# Substitutions at the interface of an antibody Fv and an Ensifer DUF982 protein

The surface covered by the binder comprised two helical stretches of the target, a DUF982 domain-containing protein from Ensifer, and the loop between them. It mixed hydrophobic side chains with acidic and basic groups. All structures and binding effects described here came from computation rather than experiment.

Target sequence: MIYTELIWSTPLHINLPNGKEHTVSSVNEAFALVQDGWPRIDGEQYRQCCLTCRAALNGRAPAAVAREHFIAACLEAGAKLSALSPVPPRVTDGTAFSSQHK

Starting Fv: VH: EVQLVESGAEVKKPGSSVKVSCKASGGTLDGVTISWVRQAPGQGLEWMGRIIPEVNYIRYAQKFQGRVTITADESTSTAYMELSSLRSEDTAVYYCARTEFDLPPHVMDYWGQGTTVTVSS VL: QSALTQPASVSGSLGQSVTISCTGTSSDVEYYNYVSWYQQHPGKAPNLMIYDTNRQSGVSNRFSGSKSGNTASLTISGLQAEDEADYYCSSFAGNGEVVFGGGTKLTVL

Predicted starting complex, target first:
Amino acid sequence: MIYTELIWSTPLHINLPNGKEHTVSSVNEAFALVQDGWPRIDGEQYRQCCLTCRAALNGRAPAAVAREHFIAACLEAGAKLSALSPVPPRVTDGTAFSSQHK
Amino acid sequence: EVQLVESGAEVKKPGSSVKVSCKASGGTLDGVTISWVRQAPGQGLEWMGRIIPEVNYIRYAQKFQGRVTITADESTSTAYMELSSLRSEDTAVYYCARTEFDLPPHVMDYWGQGTTVTVSS
Amino acid sequence: QSALTQPASVSGSLGQSVTISCTGTSSDVEYYNYVSWYQQHPGKAPNLMIYDTNRQSGVSNRFSGSKSGNTASLTISGLQAEDEADYYCSSFAGNGEVVFGGGTKLTVL
């Protein structure tokens, strides 16, 4: 299976309430974080983030819109955020994702 | 409205594989998570993994990594779980369970009836 | 052993209240502290009763969920004979996997 990562030109640095830090550079990375043990899973912004990231991965929403919803989910969860300077393009490595189109 | 109907009971020999199906009757797999949970006789519930069929996002429990394969066929609205290299301790009831897309994955609000898999020589 | 610890059994008389606890490691429970509760009668699939502190639609208001620190609790008031079942809690382990507690058998005396 082959997938295309939906990369944001400006990555996000987040600091979760448990002290763990992440640099999130793509819709794919954001989706994995919200699907795999997100700190606040009963909130409206969590739900909207899951919905919009999934829509973007299906080509039905822009990656930038998913980024905005992920920011809102982070704020809802009490994470601290900062935007980083754009990073050079990187080589995509394999993750748990696979892309299937219908 | 939507029901999860699992395939019938199976008797398997050690070392073989089993593939259990879970069909969403009266609906689709769009917007849901399908988890697989097993229960050995007289024992508790054990989560095996999940799939989000719409985006083919799959997560396996580490205990089953390498032996379990979870797939879905959206054209038939059916999810599958295949467990290989069967041993007697894999004798259990295997459930599929649904989570609506806007709920967390441990909130399984609808369950199939269960498929009994017996592993014996 | 499960990352979520439940007592093996609890009992109560008709009309009384019982509480079933579900305890994780302090760091894991606080990070992944949204617990769901399932009821399972013999020979049947589990049935979702509570997620976090919210009752599933159609579940009697005799069932309530609460949490404090690293422990979630299911309280059943006004015990009835049909409440006799196995009860499981579920949440996330530290690696983001879904985990179940070991289960609690409720006996109604």

Binder residues are marked HC (heavy chain) or LC (light chain) and numbered sequentially along each chain; unmarked residues belong to the target. Each variant was made from, and compared with, the best design so far, termed the template.

1. HC Gly31Asn, HC Val55Phe and HC Tyr57Leu were introduced together. The glycine had grazed Arg54, the valine had rested on Phe31 and Leu57, and the tyrosine had covered Phe31 and Gln35 while hydrogen-bonding to Asp36. Predicted binding was far weaker than the template's. No reliable complex emerged, although crowding near Phe31 and loss of the hydrogen bond were plausible causes.

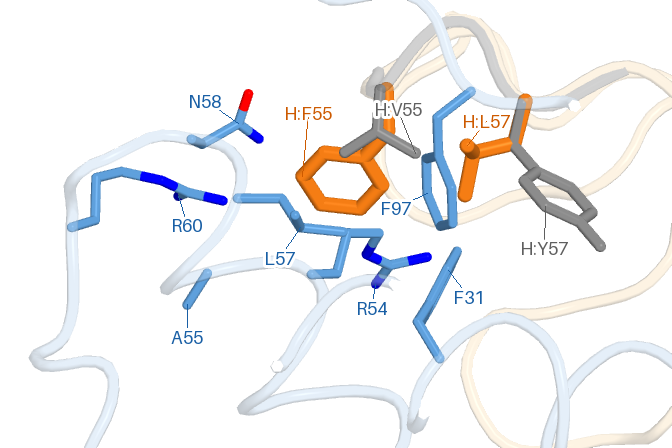
HC Val55Phe and HC Tyr57Leu overlaid on the template pose near Phe31 and Leu57, with old side chains gray, new ones orange and target residues blue. The close-ups each come from a single predicted structure, whose polar contacts are dashed; some don't hold up in repeat predictions, and the text doesn't count them.

2. HC Glu54Leu accompanied HC Asn56Thr and HC Ile58Leu. The glutamate had formed salt bridges with Arg54 and Arg60 and a hydrogen bond with Asn58; the asparagine had only brushed Met1, and the isoleucine had no steady partner. The variant looked like a far worse binder in the prediction. Its placement was uncertain, but removing an acid from a basic patch was the likeliest liability.

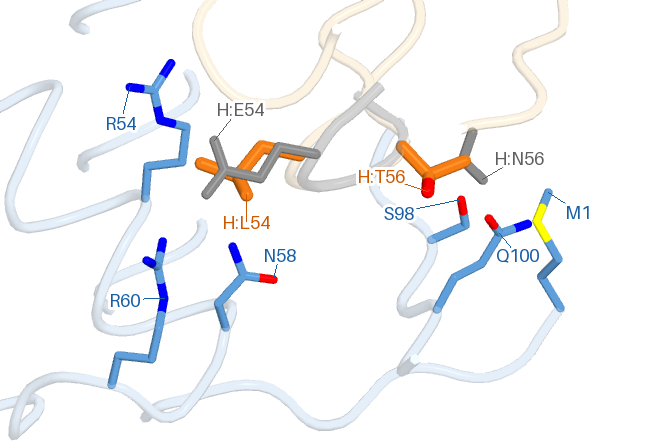
HC Glu54Leu and HC Asn56Thr overlaid on the template pose near Met1, Arg54, Asn58 and Arg60.

3. LC Tyr34Arg replaced a CDR-L1 ring that lay against Ile41 and Asp42. This substitution alone was predicted to make the Fv a far poorer binder. No dependable geometry was obtained. Despite the nearby acid, the site probably suited a flat aromatic surface better than a flexible cation.

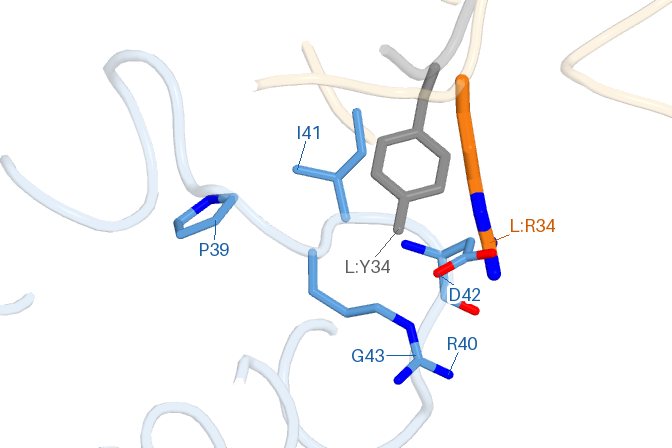
LC Tyr34Arg overlaid on the template pose near Arg40, Ile41 and Asp42.

4. HC Phe101Val shortened a CDR-H3 side chain that touched Leu51 and Arg54. It was expected to leave the Fv about equally potent at binding, and the template was kept. Valine retained only Arg54, while LC Phe92 reached Gln35 and LC Gly96 formed a backbone hydrogen bond with Asp36. Either the ring contributed little or these gains offset its loss.

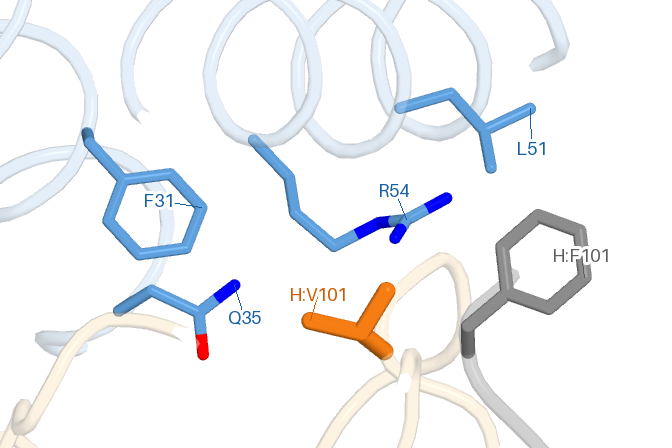
HC Phe101Val with Phe31, Gln35, Leu51 and Arg54.

5. HC Glu54Asp removed a methylene from the acid that engaged Arg54, Asn58 and Arg60. Computed binding was stronger, and this variant became the template. Aspartate kept the Arg54 salt bridge and Asn58 hydrogen bond but lost Arg60, and LC Glu30 gained a hydrogen bond to Asn18. The shorter side chain may have held its charge against Arg54 at less cost in flexibility.

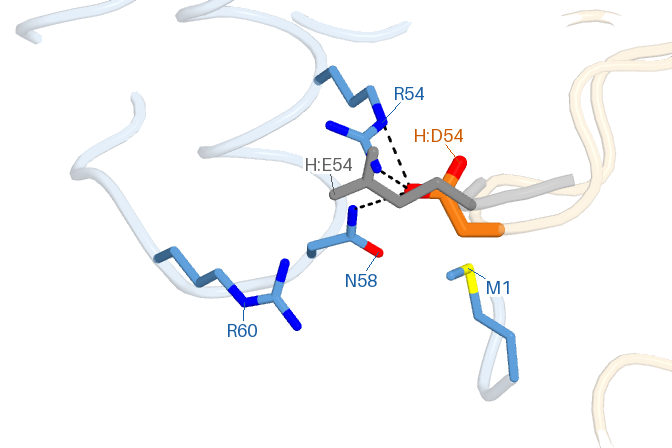
HC Glu54Asp with Arg54, Asn58 and Arg60.

6. HC Ile52Gln, HC Asp54Ser and LC Gly96Asn altered, respectively, a contact with Phe31 and Gln35, the acid paired with Arg54, and a glancing contact with Asp36 and Gly37. In the model this looked like a far worse binder, with no trustworthy placement. Loss of both charge and hydrophobic packing could have contributed, but the effects were not separated.

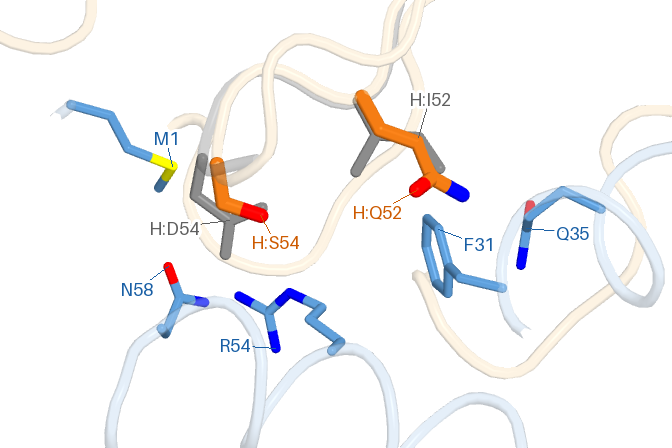
HC Asp54Ser and HC Ile52Gln overlaid on the template pose near Phe31, Gln35, Arg54 and Asn58.

7. LC Glu30Leu, LC Phe92Tyr and LC Gly96Leu replaced the hydrogen-bond partner of Asn18, a ring lying along Gln35, Asp36 and Gly37, and the glycine beside that same stretch. Relative to the template, they made the Fv a far poorer predicted binder. The binding mode was unresolved; added bulk in CDR-L3 may have obstructed the target loop.

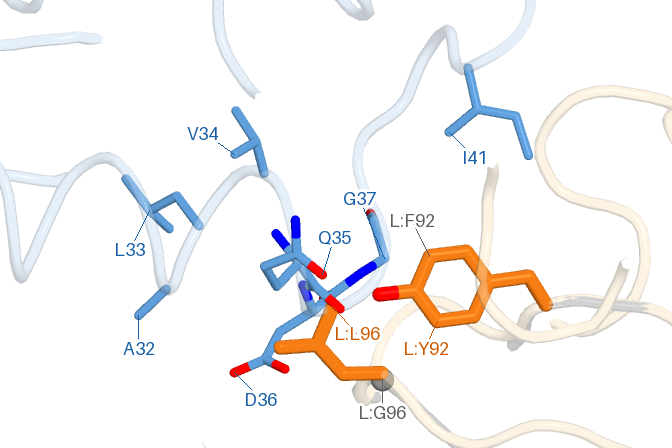
LC Phe92Tyr and LC Gly96Leu overlaid on the template pose near Gln35, Asp36 and Gly37.

8. HC Ile52Arg and HC Tyr57Ile were combined with LC Phe92Arg. Both heavy-chain residues had contacted Phe31 and Gln35, the tyrosine also reaching Ala32 and Asp36, while LC Phe92 had spanned Gln35 to Gly37. The set was expected to render the Fv far less potent at binding. New contacts could not be assigned, but long, charged arginines were probably difficult to accommodate at these packing sites.

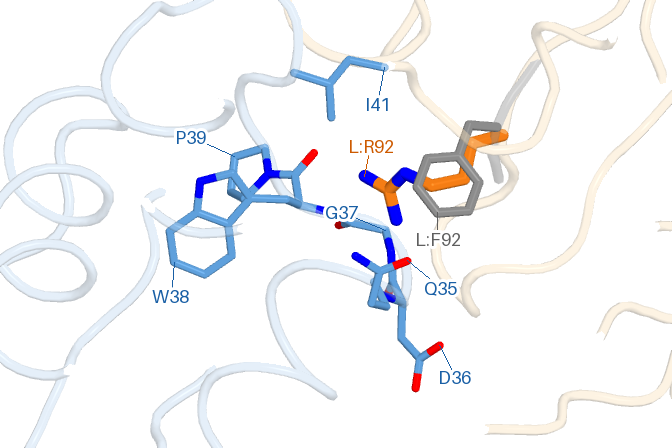
LC Phe92Arg overlaid on the template pose near Gln35, Asp36, Gly37 and Ile41.

9. HC Tyr57His, LC Glu30Phe and LC Asp52Thr replaced the tyrosine bonded to Asp36, the glutamate bonded to Asn18, and an acid close to the like-charged Asp42. Against the template, modelled binding was weaker. Histidine kept Phe31 and Ala32 but lost Gln35 and Asp36, phenylalanine met Pro39, and threonine made no steady contact. The lost hydrogen bonds may have outweighed any relief of repulsion.

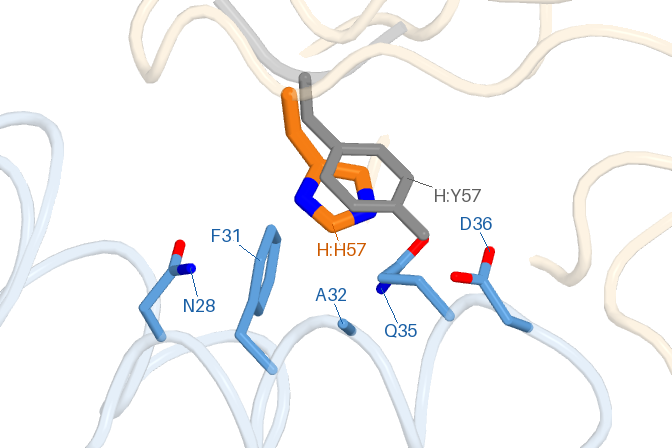
HC Tyr57His with Phe31, Ala32, Gln35 and Asp36.

10. HC Phe101Ile was joined by LC Tyr31Asn and LC Gly94Tyr. In the template, the phenylalanine touched Phe31, Cys50, Leu51 and Arg54, the tyrosine had no stable contact, and the glycine skimmed Lys20, Asp36 and Gly37. The variant looked like a better binder in the prediction and became the template, with all three substitutions carried forward. HC Ile101 retained Phe31 and Arg54, LC Asn31 bonded to the Trp38 backbone and touched Ile41, and LC Tyr94 lay against Asn18, Trp38 and Pro39. Elsewhere, LC Lys67 paired with Asp42, LC Gly96 bonded to the Asp36 backbone, HC Tyr57 exchanged Phe31 packing for a bond to the Gln35 backbone, and LC Glu30 released Asn18. Fuller engagement of the target loop was a possible explanation, though no single substitution could be credited.

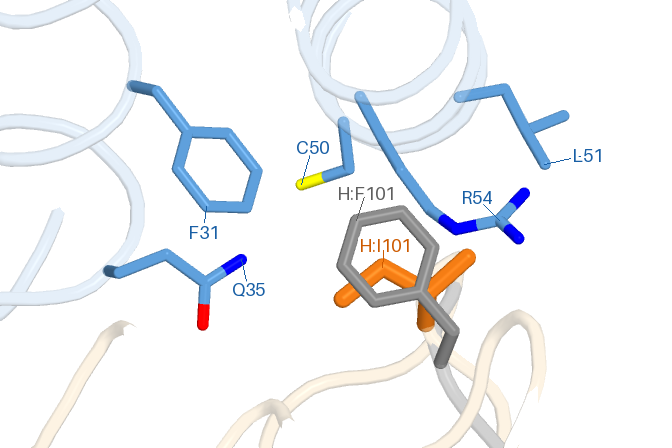
HC Phe101Ile with Phe31, Cys50, Leu51 and Arg54.

11. HC His106Val changed a CDR-H3 residue in only marginal contact with Ile41. It made the Fv a poorer predicted binder than the template. Valine had no steady partner, HC Tyr57 lost its bond to the Gln35 backbone, LC Asn31 left Ile41, and LC Tyr94 left Pro39. The histidine may therefore have supported the surrounding binder loops.

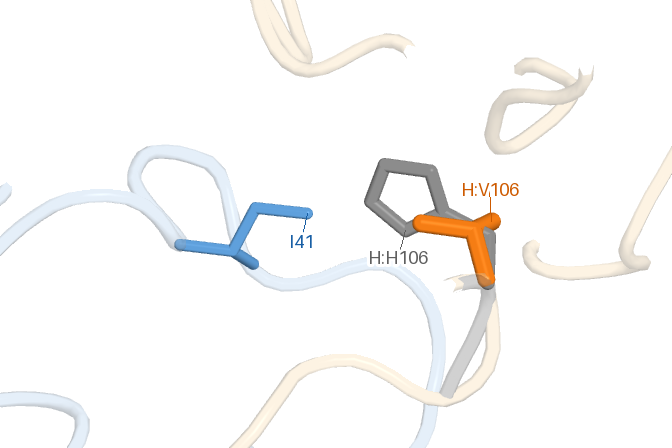
HC His106Val with Ile41.

12. HC His106Lys placed a flexible cation at the same site near Ile41. It was predicted to render the Fv less potent at binding. Lysine bonded to the Gln35 backbone and the pose shifted, restoring the HC Arg50 salt bridge with Asp36 and the HC Tyr57 contact with Phe31. However, HC Tyr57 lost its backbone bond, HC Ile101 left Phe31, and HC Asp102 no longer packed against Arg47. Histidine again appeared to sustain a more favorable overall arrangement.

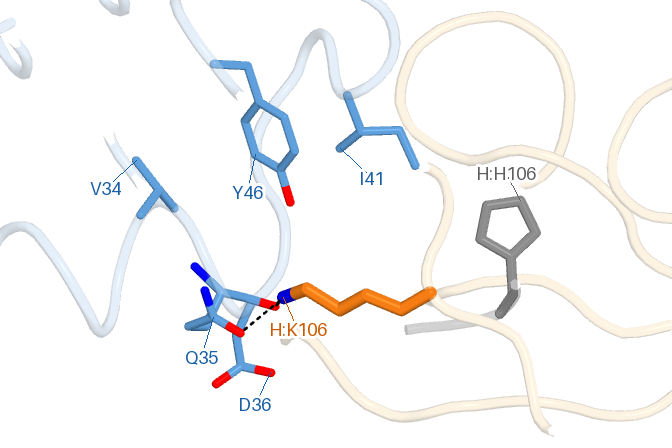
HC His106Lys with Gln35, Asp36, Ile41 and Tyr46.

13. HC His106Lys was next combined with LC Glu30Gly and LC Tyr32Ile. The histidine had grazed Ile41, and neither light-chain residue had a persistent target contact. Computed binding was far weaker than the template's. Lysine now merely brushed Ile41, and the other two remained unengaged. Changes elsewhere resembled those of variant 12, so the contacts did not fully explain the larger penalty; glycine may have loosened CDR-L1.

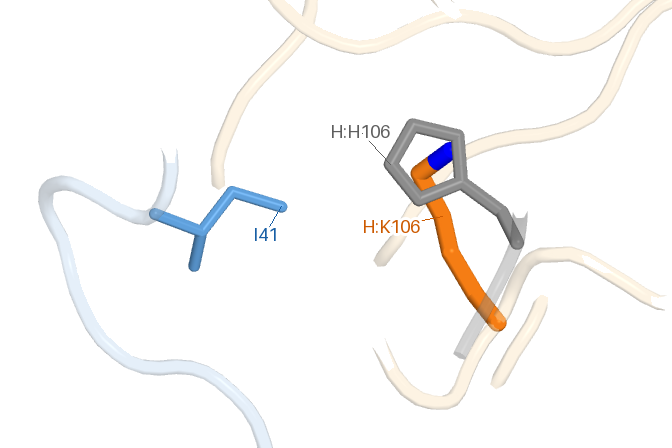
HC His106Lys in the combined variant, with Ile41.

14. HC Arg50Ser, HC Tyr57Phe and HC Asp102Phe replaced residues that had bonded to the Gln35 backbone, to that backbone and Asp36, and to Arg47, respectively. The modelled variant looked like a far worse binder, and its orientation could not be established. Simultaneous removal of hydrogen-bonding groups and a salt bridge was the probable cause.

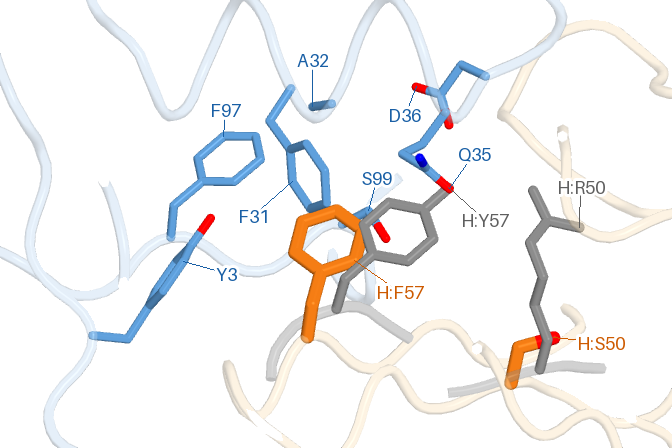
HC Tyr57Phe and HC Arg50Ser with Phe31, Gln35 and Asp36.

15. LC Tyr32Ile was examined alone, at a position lacking steady target contact. It left the Fv a roughly equivalent predicted binder and was not adopted. Isoleucine also stayed unengaged. HC Tyr57 gained packing against Asp36, whereas LC Asn31 lost Trp38 and Ile41 and LC Tyr94 lost Asn18, suggesting that those light-chain contacts were dispensable. This substitution by itself did not account for variant 13.

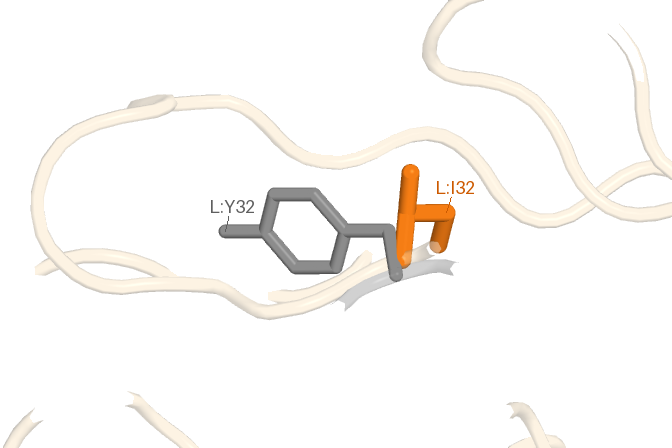
LC Tyr32Ile, with no target residue close enough to be drawn.

16. LC Tyr94Gly removed the ring lying on Asn18, Trp38 and Pro39. The reversion was expected to leave the Fv about equally potent at binding, and the template was retained. Glycine made only fleeting contact with Asp36 and Gly37. The gain in variant 10 thus probably owed more to HC Phe101Ile, LC Tyr31Asn or both than to this tyrosine.

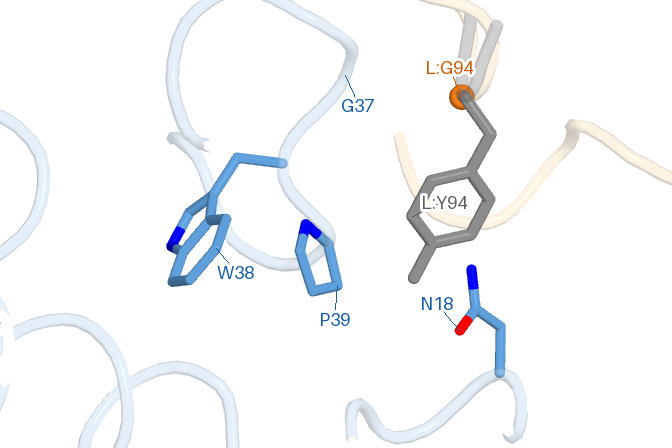
LC Tyr94Gly with Asn18, Gly37, Trp38 and Pro39.

The best design overall was variant 10, carrying HC Glu54Asp, HC Phe101Ile, LC Tyr31Asn and LC Gly94Tyr. It was predicted to bind far better than the starting Fv, with moderate confidence in the modelled interface.

Final Fv: VH: EVQLVESGAEVKKPGSSVKVSCKASGGTLDGVTISWVRQAPGQGLEWMGRIIPDVNYIRYAQKFQGRVTITADESTSTAYMELSSLRSEDTAVYYCARTEIDLPPHVMDYWGQGTTVTVSS VL: QSALTQPASVSGSLGQSVTISCTGTSSDVENYNYVSWYQQHPGKAPNLMIYDTNRQSGVSNRFSGSKSGNTASLTISGLQAEDEADYYCSSFAYNGEVVFGGGTKLTVL

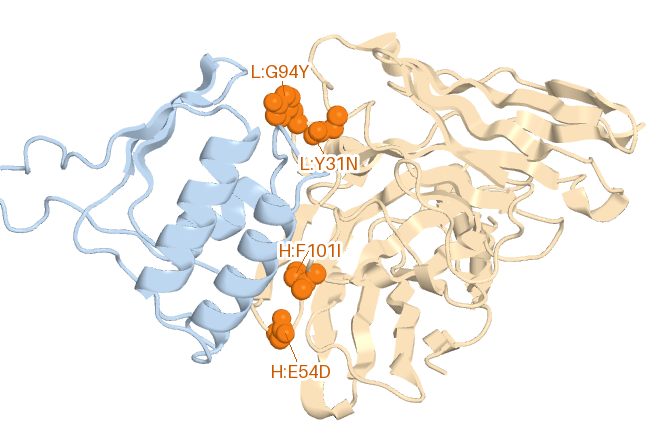
The final complex, with the target pale blue, the binder pale orange and side chains differing from the start shown as orange spheres.

The predictions favored acids opposite the target's basic helix: aspartate at HC 54 against Arg54, the only improvement isolated to one substitution, and HC Asp102 against Arg47. Around Phe31, the preferred design used moderately sized aliphatic residues, HC Ile52, HC Val55 and HC Ile101. Gln35 and Asp36 were met by hydrogen-bond donors and positive charge from HC Arg50, HC Tyr57 and HC Arg59. Around Ile41, the favored surfaces were the rings of LC Tyr34, LC Phe92 and HC Pro104, with LC Gly96 allowing a close backbone approach at Asp36. Single substitutions supported keeping LC Tyr34 and HC His106; most other preferences rested on combined substitutions or modelled contacts alone. LC 32, LC 94 and HC 101 tolerated the smaller residues tried. The predictions disfavored arginine at LC 34, valine or lysine at HC 106, and combinations that removed the heavy-chain acids, replaced HC Tyr57, or added bulk or charge at LC 92 and LC 96.